# Reshaping an antibody against Pcc1

The starting design was an antibody Fv modelled against the archaeal transcription factor Pcc1.

Target: MSQNNSFSIKSIIELQFKTSQIRDISYNSFLPEFTKLQTKRSEVYMEKKDDSTIVFKIKSNDITAFRASINEIISFGKVIDNTLRIVDNS

Starting design: VH: QVQLVESGGGLVQPGGSLRLSCAASGFTSVGGPRSWVRQAPGKGLEWVSAISYSGDNIYYADSVKGRFTISRDNSKNTLYLQMNSLRAEDTAVYYCARLIYDEVDPTGLDVWGQGTLVTVSS VL: QSALTQPASVSGSPGQSITISCTGTSSDVERYKYISWYQQHPGKAPKLMIYGVSTRPSGVSNRFSGSKSGNTASLTISGLQAGDEADYYCSSTDEDTAVTVFGTGTKVEIK

All structures and binding effects here came from computation, not experiment. Antibody residues are marked HC (heavy chain) or LC (light chain) and numbered sequentially along each chain; unmarked residues are the target's.

CDR-H1 lay along a target strand, hydrogen-bonding backbone to backbone with Met46 and Lys48. CDR-H2 reached Phe34 and Glu43, CDR-H3 covered Tyr45 and Lys57, and acidic CDR-L3 met Lys10 and Lys59. This design was the first template, the best so far on which mutations were made.

## Trial 1

HC valine 30, nestled against Leu31, Phe34 and Met46, was changed to phenylalanine. Computed binding fell sharply. No reliable pose emerged; the hydrophobic patch probably lacked room for a ring.

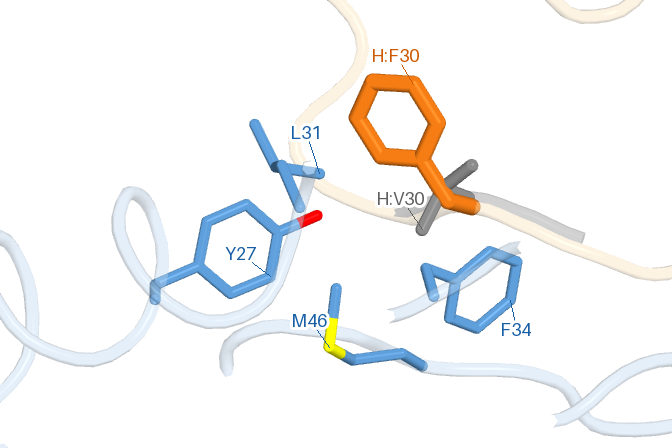
HC valine 30 to phenylalanine near Leu31, Phe34 and Met46, with the old side chain gray, the new orange and target residues blue. The close-ups each come from a single predicted structure, whose polar contacts are dashed; only those that persist from model to model count as bonds in the text.

## Trial 2

HC tyrosine 101 to serine replaced a ring resting on Tyr45 and Lys57. The variant was predicted to bind far more weakly. Its placement was uncertain, but serine presumably offered too little nonpolar surface.

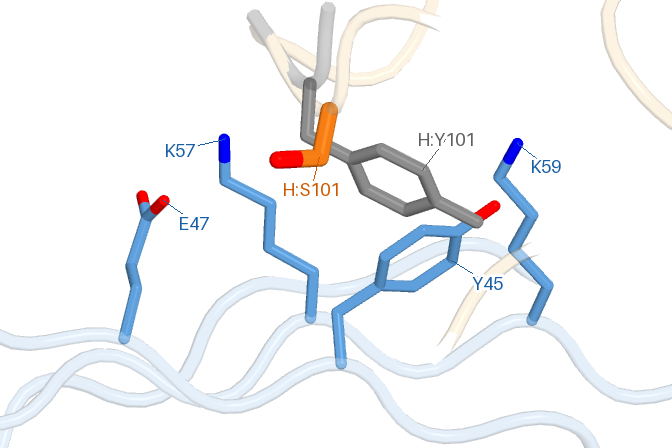
HC tyrosine 101 to serine, with Tyr45 and Lys57.

## Trial 3

Three mutations came together: HC serine 29 to methionine, LC aspartate 94 to threonine and LC aspartate 96 to methionine. HC Ser29 had hydrogen-bonded to Tyr45, LC Asp94 had no lasting contact, and LC Asp96 had salt bridges to Lys10 and Lys59. Computed binding dropped steeply. Without a dependable pose, crowding and lost charge were both plausible, and no single mutation could be blamed.

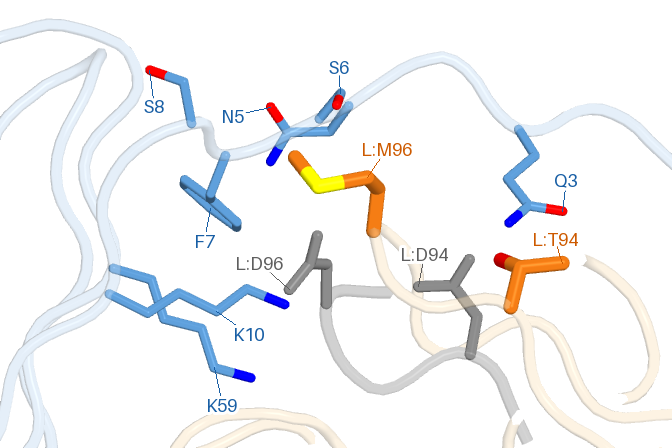
LC aspartate 96 to methionine and LC aspartate 94 to threonine, overlaid on the earlier pose near Phe7, Lys10 and Lys59.

## Trial 4

HC tyrosine 53, lying against Phe34 and Gln38, became histidine. Predicted binding was much weaker. The pose was unresolved; a smaller, more polar ring may have covered Phe34 poorly.

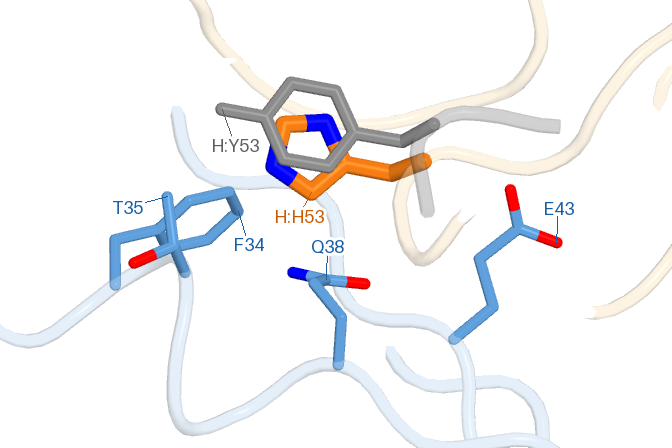
HC tyrosine 53 to histidine, beside Phe34 and Gln38.

## Trial 5

LC aspartate 96, which touched Phe7 besides pairing with Lys10 and Lys59, was changed alone to phenylalanine. Computed binding went down. The geometry was unsettled, but a neutral ring could not form salt bridges, a likely cost between lysines.

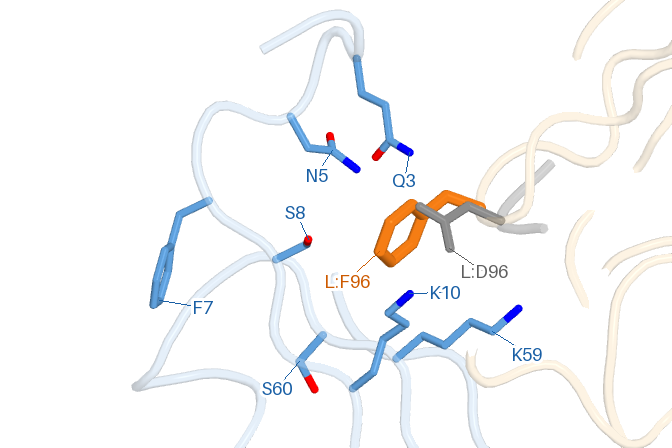
LC aspartate 96 to phenylalanine, among Phe7, Lys10 and Lys59.

## Trial 6

HC tyrosine 101 to tryptophan enlarged the ring on Tyr45 and Lys57. Predicted binding stayed about level. Tryptophan kept those contacts and reached Lys59, while HC Asn57 lost its hydrogen bond to Glu43, perhaps offsetting any gain. The template kept tyrosine.

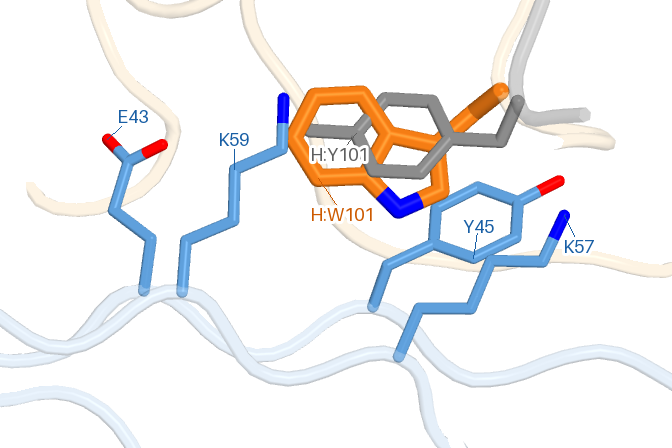
HC tyrosine 101 to tryptophan, with Tyr45, Lys57 and Lys59.

## Trial 7

This trial combined HC serine 29 to threonine, HC tyrosine 59 to phenylalanine and LC glutamate 95 to aspartate. The originals had, respectively, hydrogen-bonded to Tyr45, touched Gln3 and formed a salt bridge with Lys10. The variant was predicted to bind more weakly. No trustworthy pose showed which of these conservative changes mattered.

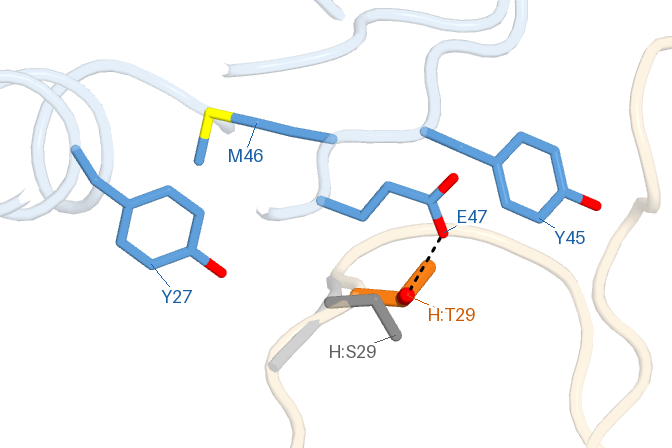
HC serine 29 to threonine, near Tyr45 and Glu47.

## Trial 8

HC asparagine 57, hydrogen-bonded to Glu43, was shortened to serine. Computed binding hardly moved. Serine only grazed Asn5, suggesting that the bond was dispensable. Asparagine stayed in the template.

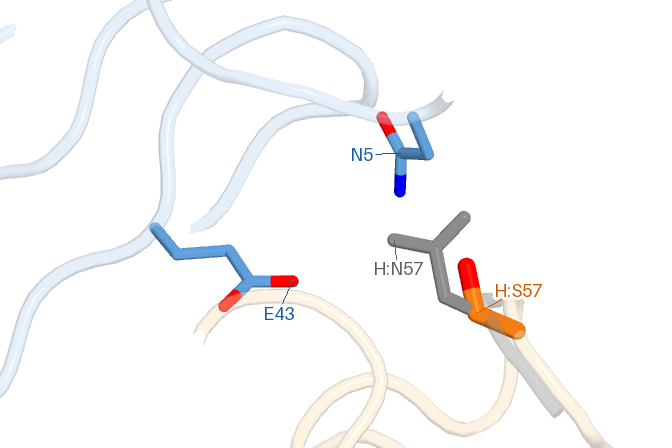
HC asparagine 57 to serine, with Asn5 and Glu43.

## Trial 9

HC aspartate 56 to glycine removed a side chain that merely brushed Lys40. Predicted binding weakened. Glycine made no persistent contact, and hydrogen bonds to Tyr45, Glu43 and Lys57 vanished elsewhere. A more flexible CDR-H2 may have unsettled the fit.

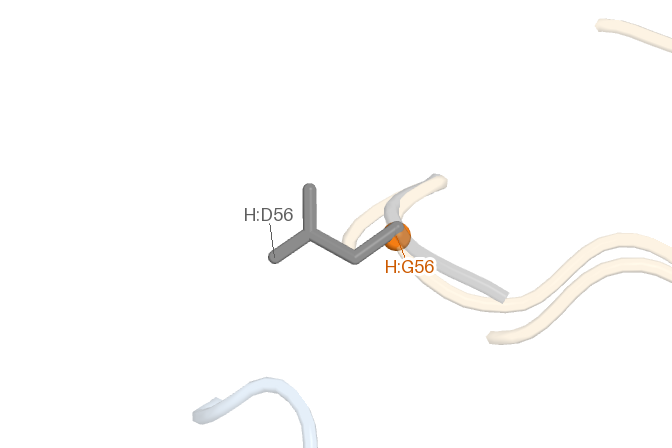
HC aspartate 56 to glycine, with the old binder overlaid on the new pose and no target residue close enough to draw.

## Trial 10

HC glycine 31, in light contact with Phe34, Val44 and Tyr45, became asparagine. Computed binding went down heavily. The complex could not be modelled reliably; a side chain here probably disturbed the loop's shape or close approach.

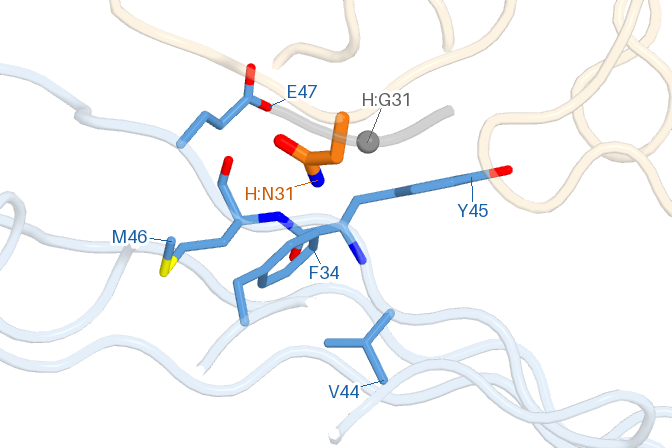
HC glycine 31 to asparagine, near Phe34, Val44 and Tyr45.

## Trial 11

HC proline 33, which had no regular target contact, was changed to tyrosine. The variant was predicted to bind more tightly and became the template. Tyrosine only skimmed Glu43, and HC Asp102 lost its backbone hydrogen bond to Lys57, so the contacts did not explain the gain.

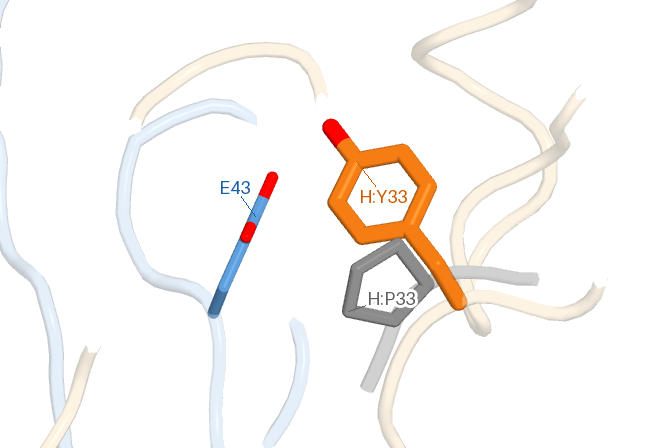
HC proline 33 to tyrosine, beside Glu43.

## Trial 12

HC serine 52 to asparagine lengthened a residue that scarcely reached Glu43. Computed binding went up, and the mutation was carried forward. Asparagine pressed against Glu43 and hydrogen-bonded to it, its amide apparently suiting the carboxylate. The gain came although LC Glu95 lost its salt bridge to Lys10 and LC Lys33 approached that like charge.

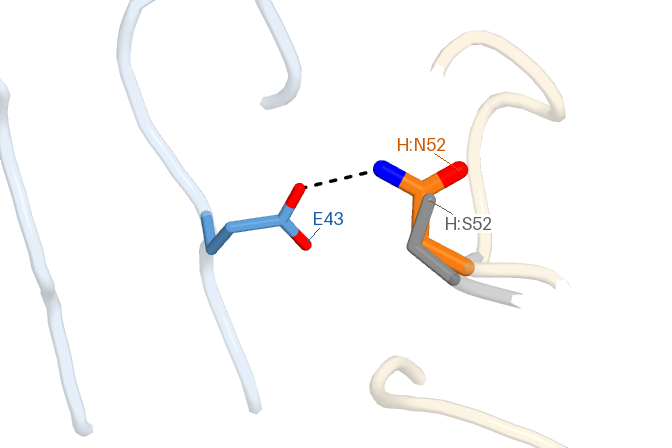
HC serine 52 to asparagine, with Glu43.

## Trial 13

HC serine 29, lying against Tyr45 and Glu47 and hydrogen-bonded to Tyr45 and Tyr27, became tryptophan. Predicted binding was far weaker. Tryptophan found no stable contact, and HC Thr28 slipped off Lys48, despite new polar contacts elsewhere. The bulky ring probably displaced CDR-H1.

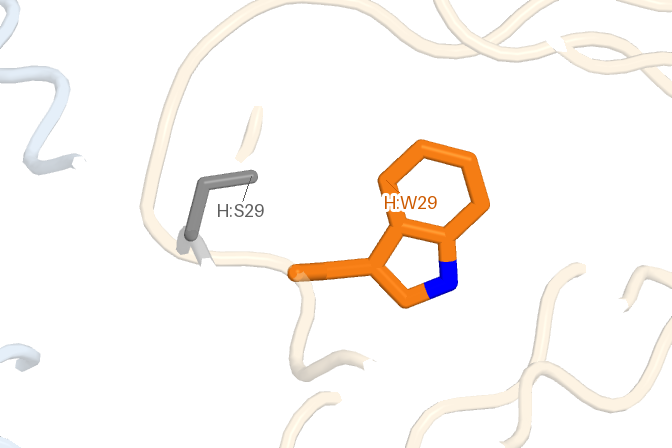
HC serine 29 to tryptophan, with the old binder overlaid on the new pose and no target residue within drawing range.

## Trial 14

HC glycine 31, lightly touching Phe34, Val44 and Tyr45, was changed to threonine. Computed binding declined sharply. Threonine leaned on Phe34 and hydrogen-bonded to the Met46 backbone, but HC Thr28 left Lys48 and HC Ser29 lost its bonds to Tyr27 and Tyr45. As with asparagine, adding a side chain seemed to disturb the loop.

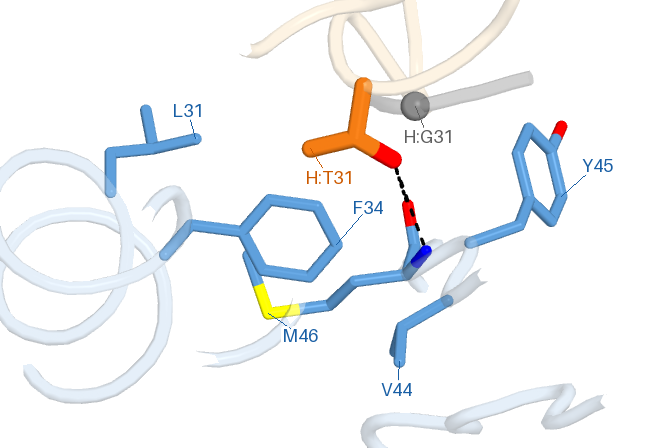
HC glycine 31 to threonine, against Phe34 and Met46.

## Trial 15

CDR-H3 received HC leucine 99 to valine, HC tyrosine 101 to leucine and HC glutamate 103 to glycine. In this template, HC Leu99 had no consistent contact, HC Tyr101 touched Tyr45 and HC Glu103 touched Ile12. The variant was predicted to bind more tightly, and all three were kept. HC Val99 stayed clear of the target, HC Leu101 covered Tyr45 and Lys57, and the HC Gly103 backbone hydrogen-bonded to Lys57. LC Glu95 regained Lys10. The loop may have settled more closely, though no mutation could be credited alone.

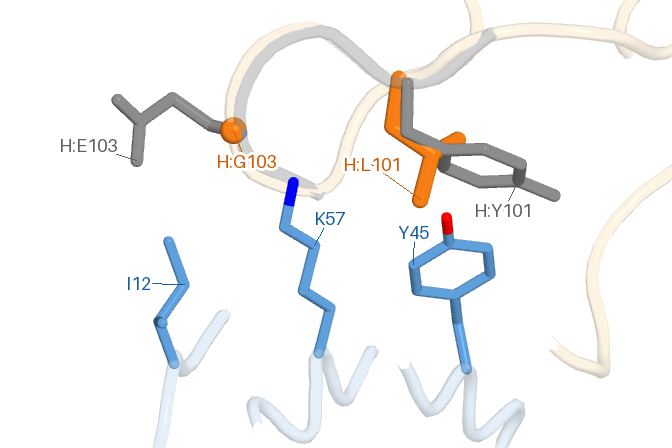
HC tyrosine 101 to leucine and HC glutamate 103 to glycine, with Ile12, Tyr45 and Lys57.

## What Pcc1 asked of a binder

The best design combined the mutations of trials 11, 12 and 15 and was predicted to bind far more tightly than the start, with a confidently modelled interface.

Final design: VH: QVQLVESGGGLVQPGGSLRLSCAASGFTSVGGYRSWVRQAPGKGLEWVSAINYSGDNIYYADSVKGRFTISRDNSKNTLYLQMNSLRAEDTAVYYCARVILDGVDPTGLDVWGQGTLVTVSS VL: QSALTQPASVSGSPGQSITISCTGTSSDVERYKYISWYQQHPGKAPKLMIYGVSTRPSGVSNRFSGSKSGNTASLTISGLQAGDEADYYCSSTDEDTAVTVFGTGTKVEIK

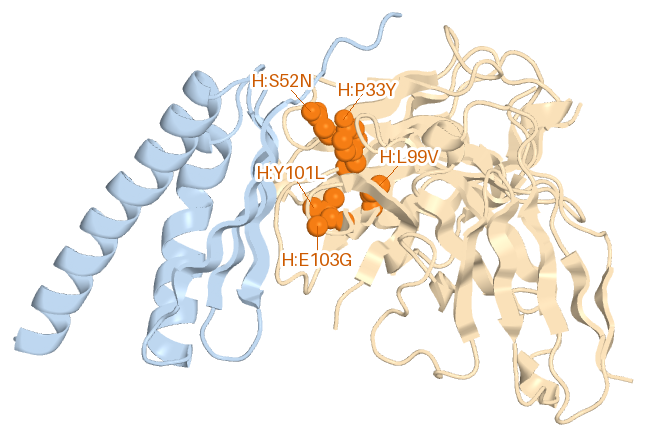
The final complex, with the target pale blue, the binder pale orange and side chains changed from the start as orange spheres.

The predictions favored a close-fitting CDR-H1 along Met46 and Lys48: small HC Ser29, compact hydrophobic HC Val30 and HC Gly31 with no side chain. They favored HC Tyr53 against Phe34, and the amide of HC Asn52 at Glu43, with HC Tyr33 nearby. Over Tyr45 and Lys57, HC position 101 appeared to need a sizeable hydrophobic side chain, not necessarily aromatic. Lys10 and Lys59 attracted acidic partners, finally HC Asp105, LC Glu95 and LC Asp96.

The changes to avoid, by these predictions, were added bulk at HC positions 29 to 31, histidine at HC position 53, glycine at HC position 56, serine at HC position 101 and a hydrophobic replacement for LC Asp96.